The target is an ASCH domain-containing protein from Bacteroidales, possibly a single domain of it, and the binder is an 86-residue helical minibinder.

Target sequence: MNRGRYTYERDSTGWVVVEWRNGNAGGRVGETVSSHILKSDARREAYRLNGWVDYRLEFSYNWNGKLNGKAFTSIRLWNEKKYVQGREYDVYLKDFRRGRVKLISIKRMKLNDINEYIARLDTGYSAIECRDIIRKMYKNKRVNWETQYLAYLLFAYVDEEKTLF

Starting binder: MSEEAERLIRRLRERLREASSPEEQVRIYLRAREYLFGLFFVLEQFAKGGFENDKPLEEERRETRRLIEALERVFIEEFREFLRRR

Computed backbone of the complex, before any changes:
């Protein structure tokens, strides 16, 4: 994947955003254009300078405590512009940032395709209960569950420095 | 292994070398092991939902397994070296 003209790099006390240019001798030359204490701030600035969208994944409730784990699933309305395999997202729970994840796998399904394995992993409830929760979440949108596709998403946290090292 | 995975293993080795006791080395190892096994568990459960043949999932499962193997090798090497120097 293209890393872009601007990257964010760790230095001795924090993070820097670096602009990369071709040098006079044919190599690449990096120049620091900003400094940040937090990795997330440096990333946001590098994305802004590259003209990249910094996608968010928002939760109002931590079903099954899944956001506390190393990886988790989510069931959303199908949206191929937002959910792309390999893309990274900042995870928020009630406006608090939890971390950054990568979309490992995305599956298209209908509400009635939710089986016991999917339901238990995502919500901790049965398939019947999980389908009912989803219906309630979208009751104001007049969804036709016979034709509406859902996205079954598998995310894994990146930036595990606090956890492993 | 990927560059990211190699970087993680190098940092693990650095942490193990900085440990002040064999007990601290074991704690570092167990924390890393718990993380990787927890990740692998979720990948396995996702597959059981009917997605055992998903290529991106299989790649992630393989990489995680290789990281677990590297963790075990690095821990054994550093633990032996730590004890030998006492």
């Amino acid at each position: 994947m293209n890393r872009g003209r601007y990257t964010y790099e760790r230095d001795s006390t924090g993070w820097v955003v670096v602009e990369w240019r071709n040098g006079n001798a044919g190599g690449r030359v990096g120049e620091t254009v900003s400094s940040h204490i937090l990795k997330s701030d440096a990333r946001r600035e590098a994305y802004r300078l590259n003209g990249w969208v910094d996608y968010r994944l928002e939760f109002s409730y931590n079903w099954n405590g899944k956001l506390n784990g190393k990886a988790f699933t989510s069931i959303r309305l199908w949206n191929e512009k937002k959910y792309v395999q390999g893309r990274e997202y900042d995870v928020y729970l009630k406006d608090f940032r939890r971390g950054r994840v990568k979309l490992i796998s995305i599956k298209r399904m209908k509400l009635n395709d939710i089986n016991e394995y999917i339901a238990r992993l995502d919500t901790g409830y049965s398939a019947i209960e999980c389908r009912d929760i989803i219906r309630k979440m979208y009751k104001n949108k007049r969804v036709n569950w016979e034709t509406q596709y859902l996205a079954y998403l598998l995310f894994a946290y990146v930036d595990e420095e606090k956890t492993l090292f | 292994m990927s560059e990211e995975a190699e970087r993680l293993i190098r940092r693990l080795r650095e942490r193990l070398r900085e440990a002040s006791s064999p007990e601290e080395q074991v704690r570092i190892y167990l924390r890393a092991r718990e993380y990787l096994f927890g990740l692998f568990f979720v990948l396995e459960q996702f597959a059981k939902g009917g997605f055992e043949n998903d290529k991106p999932l299989e790649e992630e499962r393989r990489e995680t397994r290789r990281l677990i193997e590297a963790l075990e090798r690095v821990f054994i090497e550093e633990f032996r070296e730590f004890l030998r120097r006492r």

The site spans a patch of target strands (A71, T73, S105, K107, Y152, L154), a neighbouring helix (Y117, I118, L121) and the C-terminal tail, which ends in L164 and F165. The binder's first helix meets the tail, while its second helix and the following loop cover the patch. All structures and changes in binding described here come from prediction, not experiment.

## Candidate 1: F46H and E60P

This pair is expected to give a much weaker binder than the starting design. F46, in binder helix 2, rests on target T73, S105, Y152 and L154, and E60, in helix 3, lies against target I104. The variant has no reliable pose. Histidine is more polar than phenylalanine and proline disrupts helices, so either could be responsible.

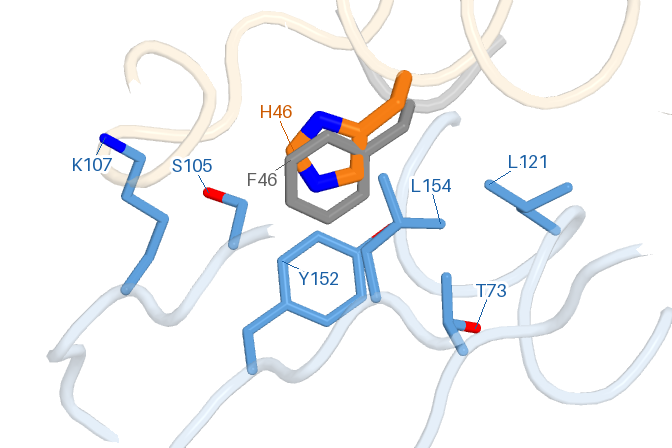
F46H overlaid on the earlier pose near target T73, Y152 and L154, with the old side chain gray, the new one orange and target residues blue. The close-ups each come from a single predicted structure, whose polar contacts are dashed; only those that persist from model to model count as bonds in the text.

## Candidate 2: E60N

E60N is expected to make a weaker binder. The shorter asparagine only grazes target I104, and binder F51 loses target I118, although F46 picks up K107. Glutamate's reach, or its greater comfort in a helix, may matter here.

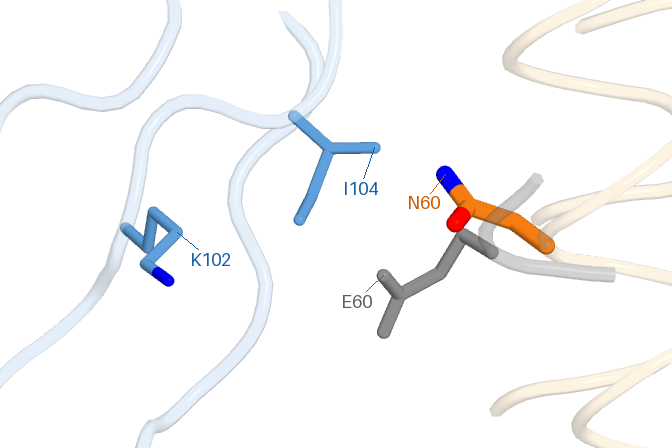
E60N beside target K102 and I104.

## Candidate 3: R7F

With R7F in helix 1, we expect a stronger binder, and it becomes the running best. The arginine has no lasting target contact, and the phenylalanine merely brushes target K162. Elsewhere, binder Y35 gains a hydrogen bond to the target Y157 backbone but leaves E160, and binder R11 stops packing on E161. Removing a positive charge near K162 may help, but the direct contact explains little.

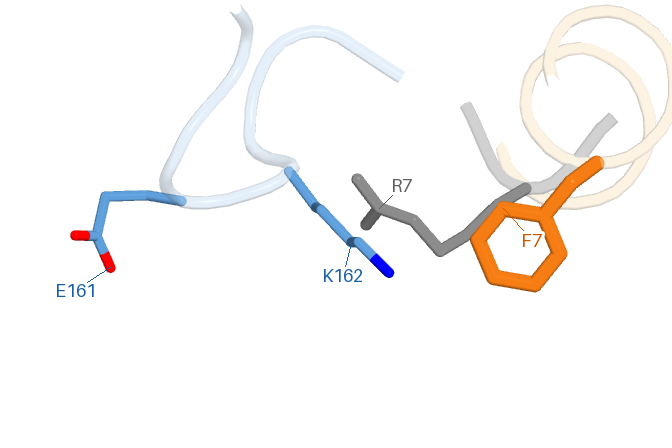
R7F near target E161 and K162.

## Candidate 4: R11W

R11W is expected to be a weaker binder than the running best. In helix 1, R11 packs on target K162 and F165, despite sharing the lysine's charge. Tryptophan keeps only F165, which binder R15 now loses, and the Y35 hydrogen bond goes too. A rigid ring may suit the tail less well than a long, flexible side chain.

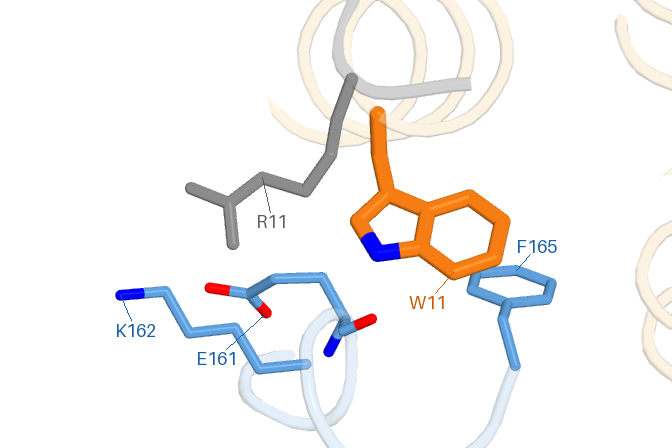
R11W near target E161, K162 and F165, with the old binder overlaid on the new pose.

## Candidate 5: L8I and R11E

These two helix 1 substitutions are expected to yield a weaker binder. Isoleucine trades the leucine's contact with target F165 for L164, and glutamate keeps F165 but loses K162. Reversing the charge near that lysine looks attractive, yet no salt bridge forms. The two effects cannot be separated.

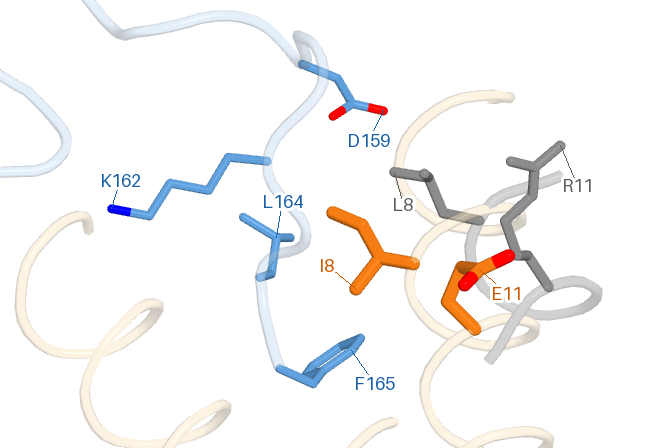
L8I and R11E near target K162, L164 and F165.

## Candidate 6: A32W

A weaker binder is expected from A32W. The alanine, in helix 2, already touches target F165, and tryptophan finds no further partner while the Y35 hydrogen bond disappears. The large ring probably crowds a space that a methyl group fills adequately.

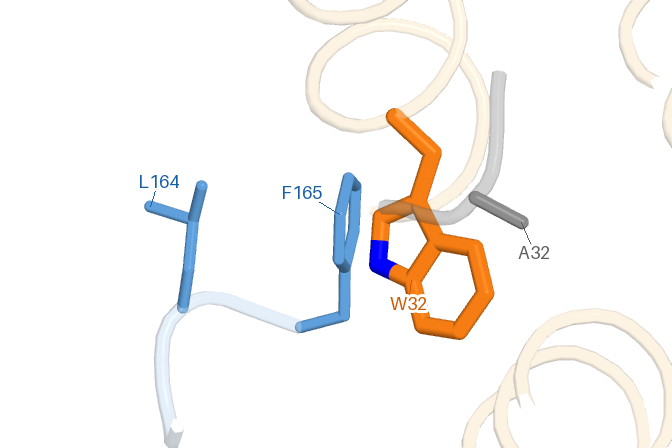
A32W beside target L164 and F165.

## Candidate 7: F7W and G38L

This candidate is expected to be a much weaker binder. Position 7 goes from brushing target K162 to brushing target W15. In helix 2, leucine packs on target K70, which the glycine scarcely reaches. The binder also shifts, pulling its V42 off target A71 and its Q45 off L121. Added bulk at either position could be displacing it.

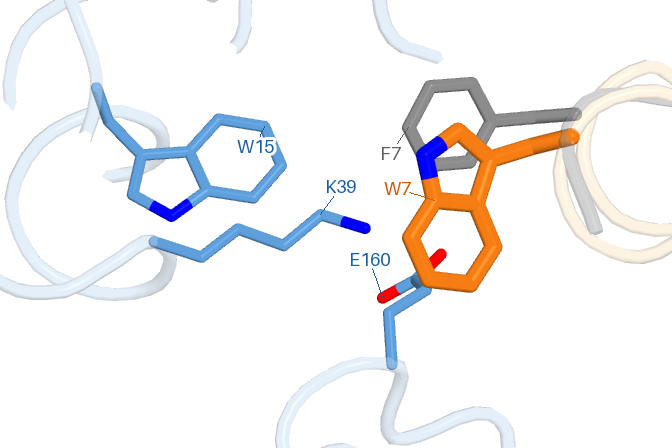
F7W with target W15, K39 and E160, the old binder overlaid on the new pose.

## Candidate 8: G38Y

G38Y on its own is expected to make a weaker binder. Tyrosine packs on target G69, replacing the glycine's faint contact with K70, and the Y35 hydrogen bond is lost. Together with the previous candidate, this suggests that helix 2 passes too close to the target loop for a large side chain.

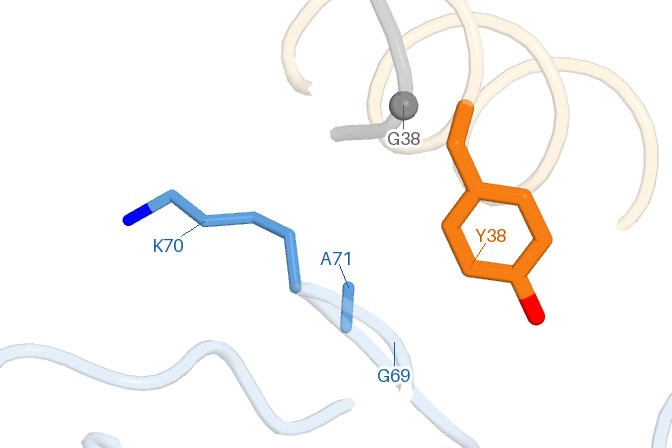
G38Y near target G69, K70 and A71.

## Candidate 9: Q45M and K48Y

For this helix 2 pair, the expectation is a much weaker binder. Methionine keeps the glutamine's contact with target L121 and adds Y117, while tyrosine packs on Y117 as the lysine does. The Y35 bond goes again, but the contacts hardly explain so large a drop. Perhaps the original side chains suit this edge by offering carbon chains for packing and polar tips for water.

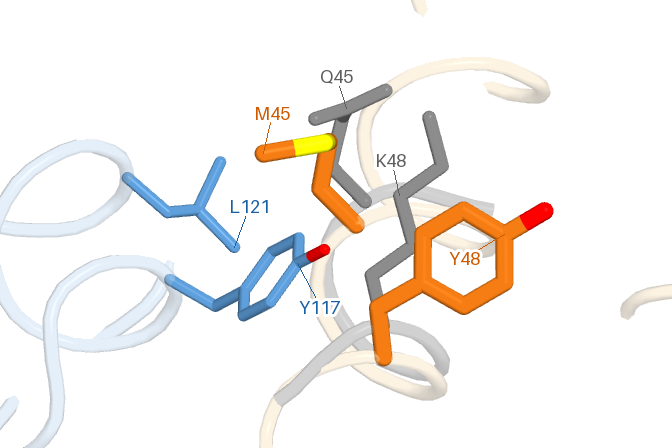
Q45M and K48Y against target Y117 and L121.

## Candidate 10: L12V and V42I

Conservative as they are, L12V and V42I are expected to give a much weaker binder. Position 12, in helix 1, still touches target F165, and position 42, in helix 2, adds K70 to its A71 contact. Binder F51, however, loses target I118, and the Y35 bond is absent. The fit may be sensitive to a single carbon, though at which position is unclear.

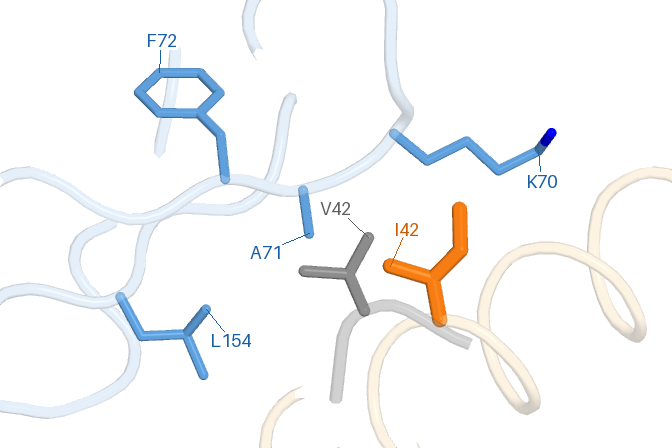
V42I among target K70, A71, F72 and L154.

## Candidate 11: R11P

R11P is expected to be a weaker binder. Proline gives up the arginine's packing on target K162 and F165 and makes no stable contact of its own. Lacking a backbone NH, it probably also disturbs helix 1.

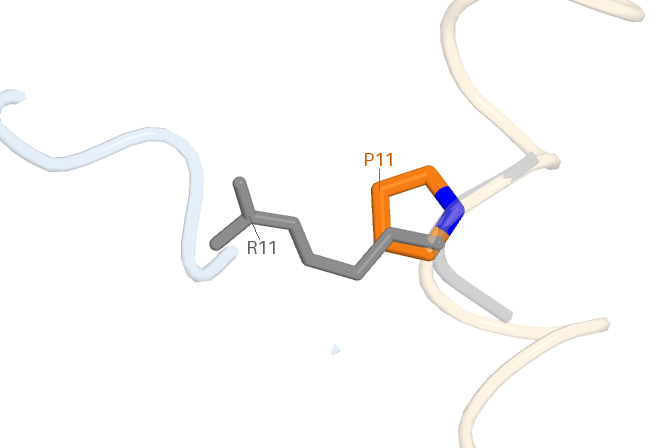
R11P with the old binder overlaid on the new pose and no target residue close enough to draw.

## Candidate 12: L39E and D54F

Here a much weaker binder is expected. L39, in helix 2, lightly touches target K70, A71 and A156. D54, in the binder's loop, hydrogen-bonds to target S105 and forms a salt bridge with K107. The variant cannot be placed with confidence. Phenylalanine can make neither polar interaction, and glutamate may put a charge in a partly buried spot, so both are suspect.

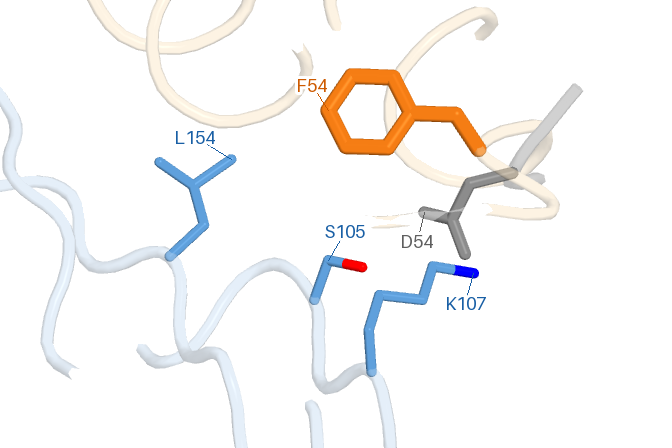
D54F overlaid on the earlier pose near target S105, K107 and L154.

## Candidate 13: F46L

F46L is expected to produce a weaker binder. Phenylalanine spans target T73, S105, K107, Y152 and L154, whereas leucine keeps only L154 and turns toward A71, F72 and L121. The pose moves, costing binder Q45 its L121 contact and binder G49 its backbone hydrogen bond to target N115. A broad, nonpolar ring seems to hold the binder in register.

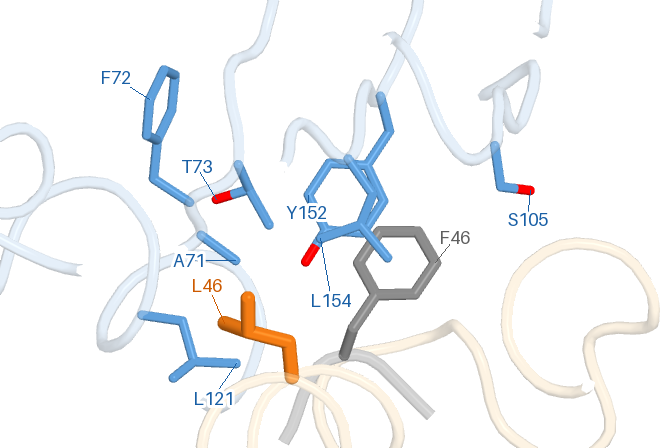
F46L among target A71, F72, T73, S105, L121, Y152 and L154.

## Candidate 14: R11F and D54N

Together these are expected to make a much weaker binder. No dependable pose emerges to compare with R11's packing on the target tail or D54's bonds to target S105 and K107. Asparagine keeps aspartate's size but not its charge, so it cannot form the salt bridge. R11 has also resisted replacement, however, so the cause remains open.

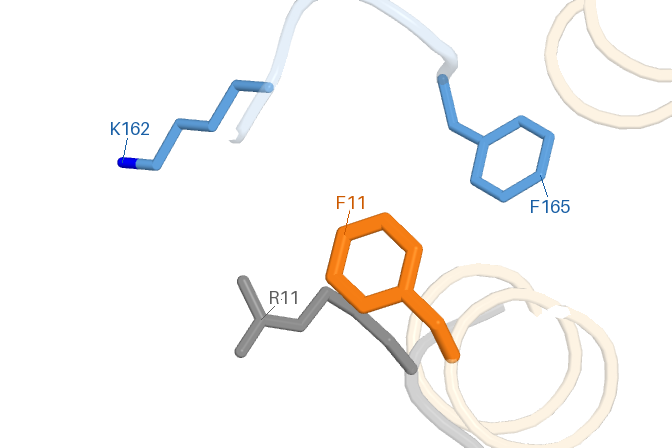
R11F near target K162 and F165.

## Candidate 15: G49N and E60I

We expect a much weaker binder from G49N with E60I. G49, in helix 2, bonds through its backbone to target N115, and E60 packs on target I104, but the variant's placement is too uncertain to follow either contact. A side chain at 49 might obstruct that close approach, while isoleucine at 60 removes a charge and branches close to the helix backbone.

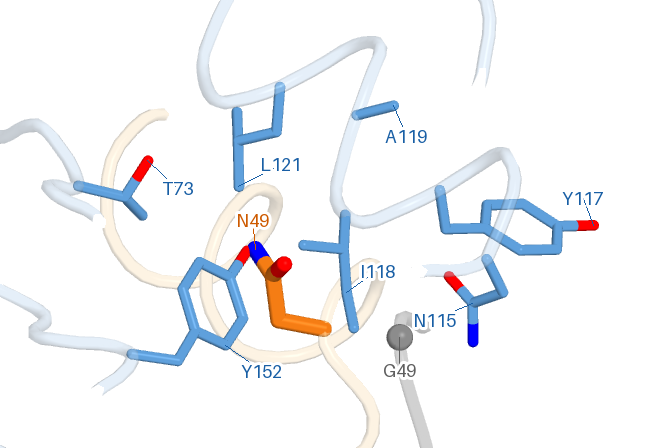
G49N overlaid on the earlier pose near target N115, Y117, I118 and Y152.

## Candidate 16: V42Q

V42Q is expected to be a weaker binder. Valine packs on target A71, whereas glutamine packs on K70 and hydrogen-bonds to the backbone of both residues. The binder moves, and its Q45 leaves target L121 and its F46 leaves S105. The new bonds apparently do not repay the disturbed fit.

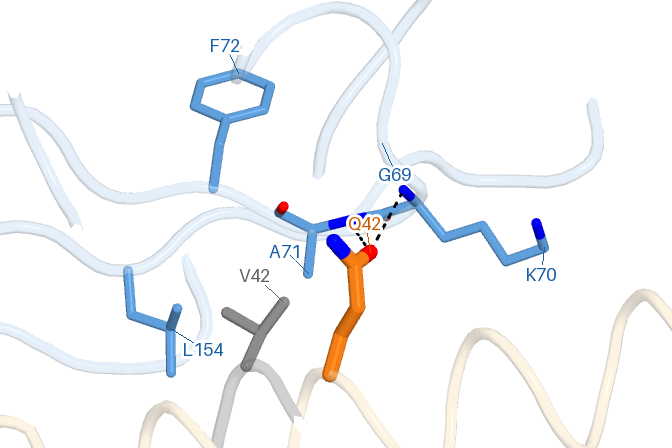
V42Q beside target K70, A71 and F72.

## Candidate 17: L8Y and D54E

The expected result of L8Y with D54E is a much weaker binder. Tyrosine adds target L164 to the leucine's F165 contact. Glutamate preserves the salt bridge to target K107 but loses the hydrogen bond to S105, and binder F51 comes off target I118. Aspartate's shorter reach may matter as well as its charge, although the tyrosine could also be costly.

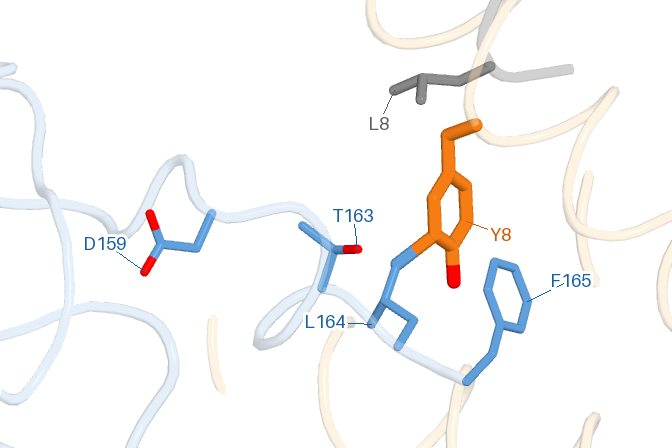
L8Y near target T163, L164 and F165.

## Candidate 18: L8K and Y35I

L8K with Y35I is expected to be a stronger binder, and both substitutions enter the running best. Lysine extends the leucine's contact with target F165 to T163 and L164. In helix 2, isoleucine keeps target K70, gives up the tyrosine's L164 contact and Y157 hydrogen bond, and gains K162, T163 and F165. Binder R11 now packs on L164, and binder R31 bonds to the target E161 backbone.

The tail seems to settle more snugly between the two helices, though neither substitution can be credited alone. The Y35 hydrogen bond, lost in so many candidates, appears dispensable.

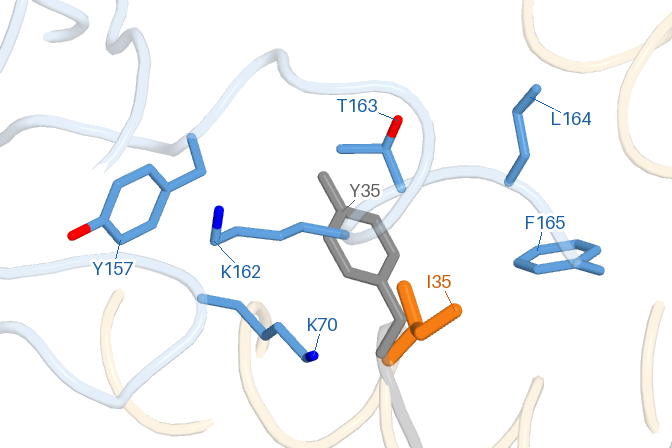
Y35I among target K70, Y157, K162, T163, L164 and F165.

## The resulting design

The best design overall carries R7F, L8K and Y35I. It is expected to be a much stronger binder than the start, and its interface is modelled with confidence.

Final binder: MSEEAEFKIRRLRERLREASSPEEQVRIYLRAREILFGLFFVLEQFAKGGFENDKPLEEERRETRRLIEALERVFIEEFREFLRRR

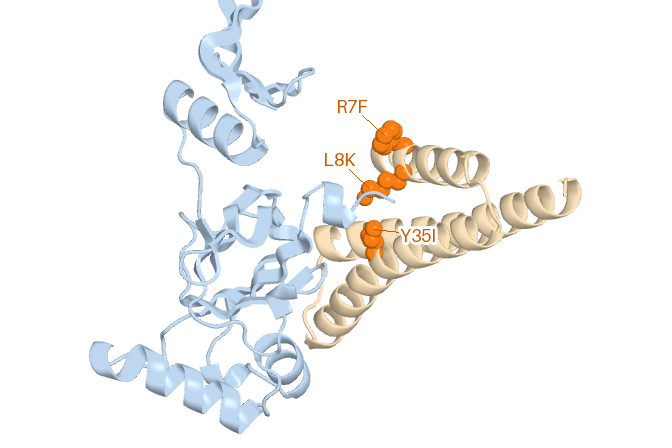
The final complex, with the target pale blue, the binder pale orange and the side chains changed from the start as orange spheres.

## What this target wants

The predictions favor a binder that wraps the target's tail. Binder K8, R11, L12, R15, A32, I35 and L36 surround target F165, with the arginines bonding to its backbone, while F7 packs on L164. Long, flexible side chains at 8 and 11, a small one at 32 and a compact hydrophobic one at 35 suit this arrangement.

On the strands, they favor phenylalanine at binder position 46, a small nonpolar residue at 42 and glycine at 38, with E60 against target I104 and F51 against I118 and Y152. Paired substitutions also suggest, less firmly, keeping D54 for target S105 and K107, G49 for N115, and Q45 and K48 along the target helix.

The predictions discourage bulk at 32 and 38, proline within the helices, and new contacts that come at the price of moving helix 2 from its seat.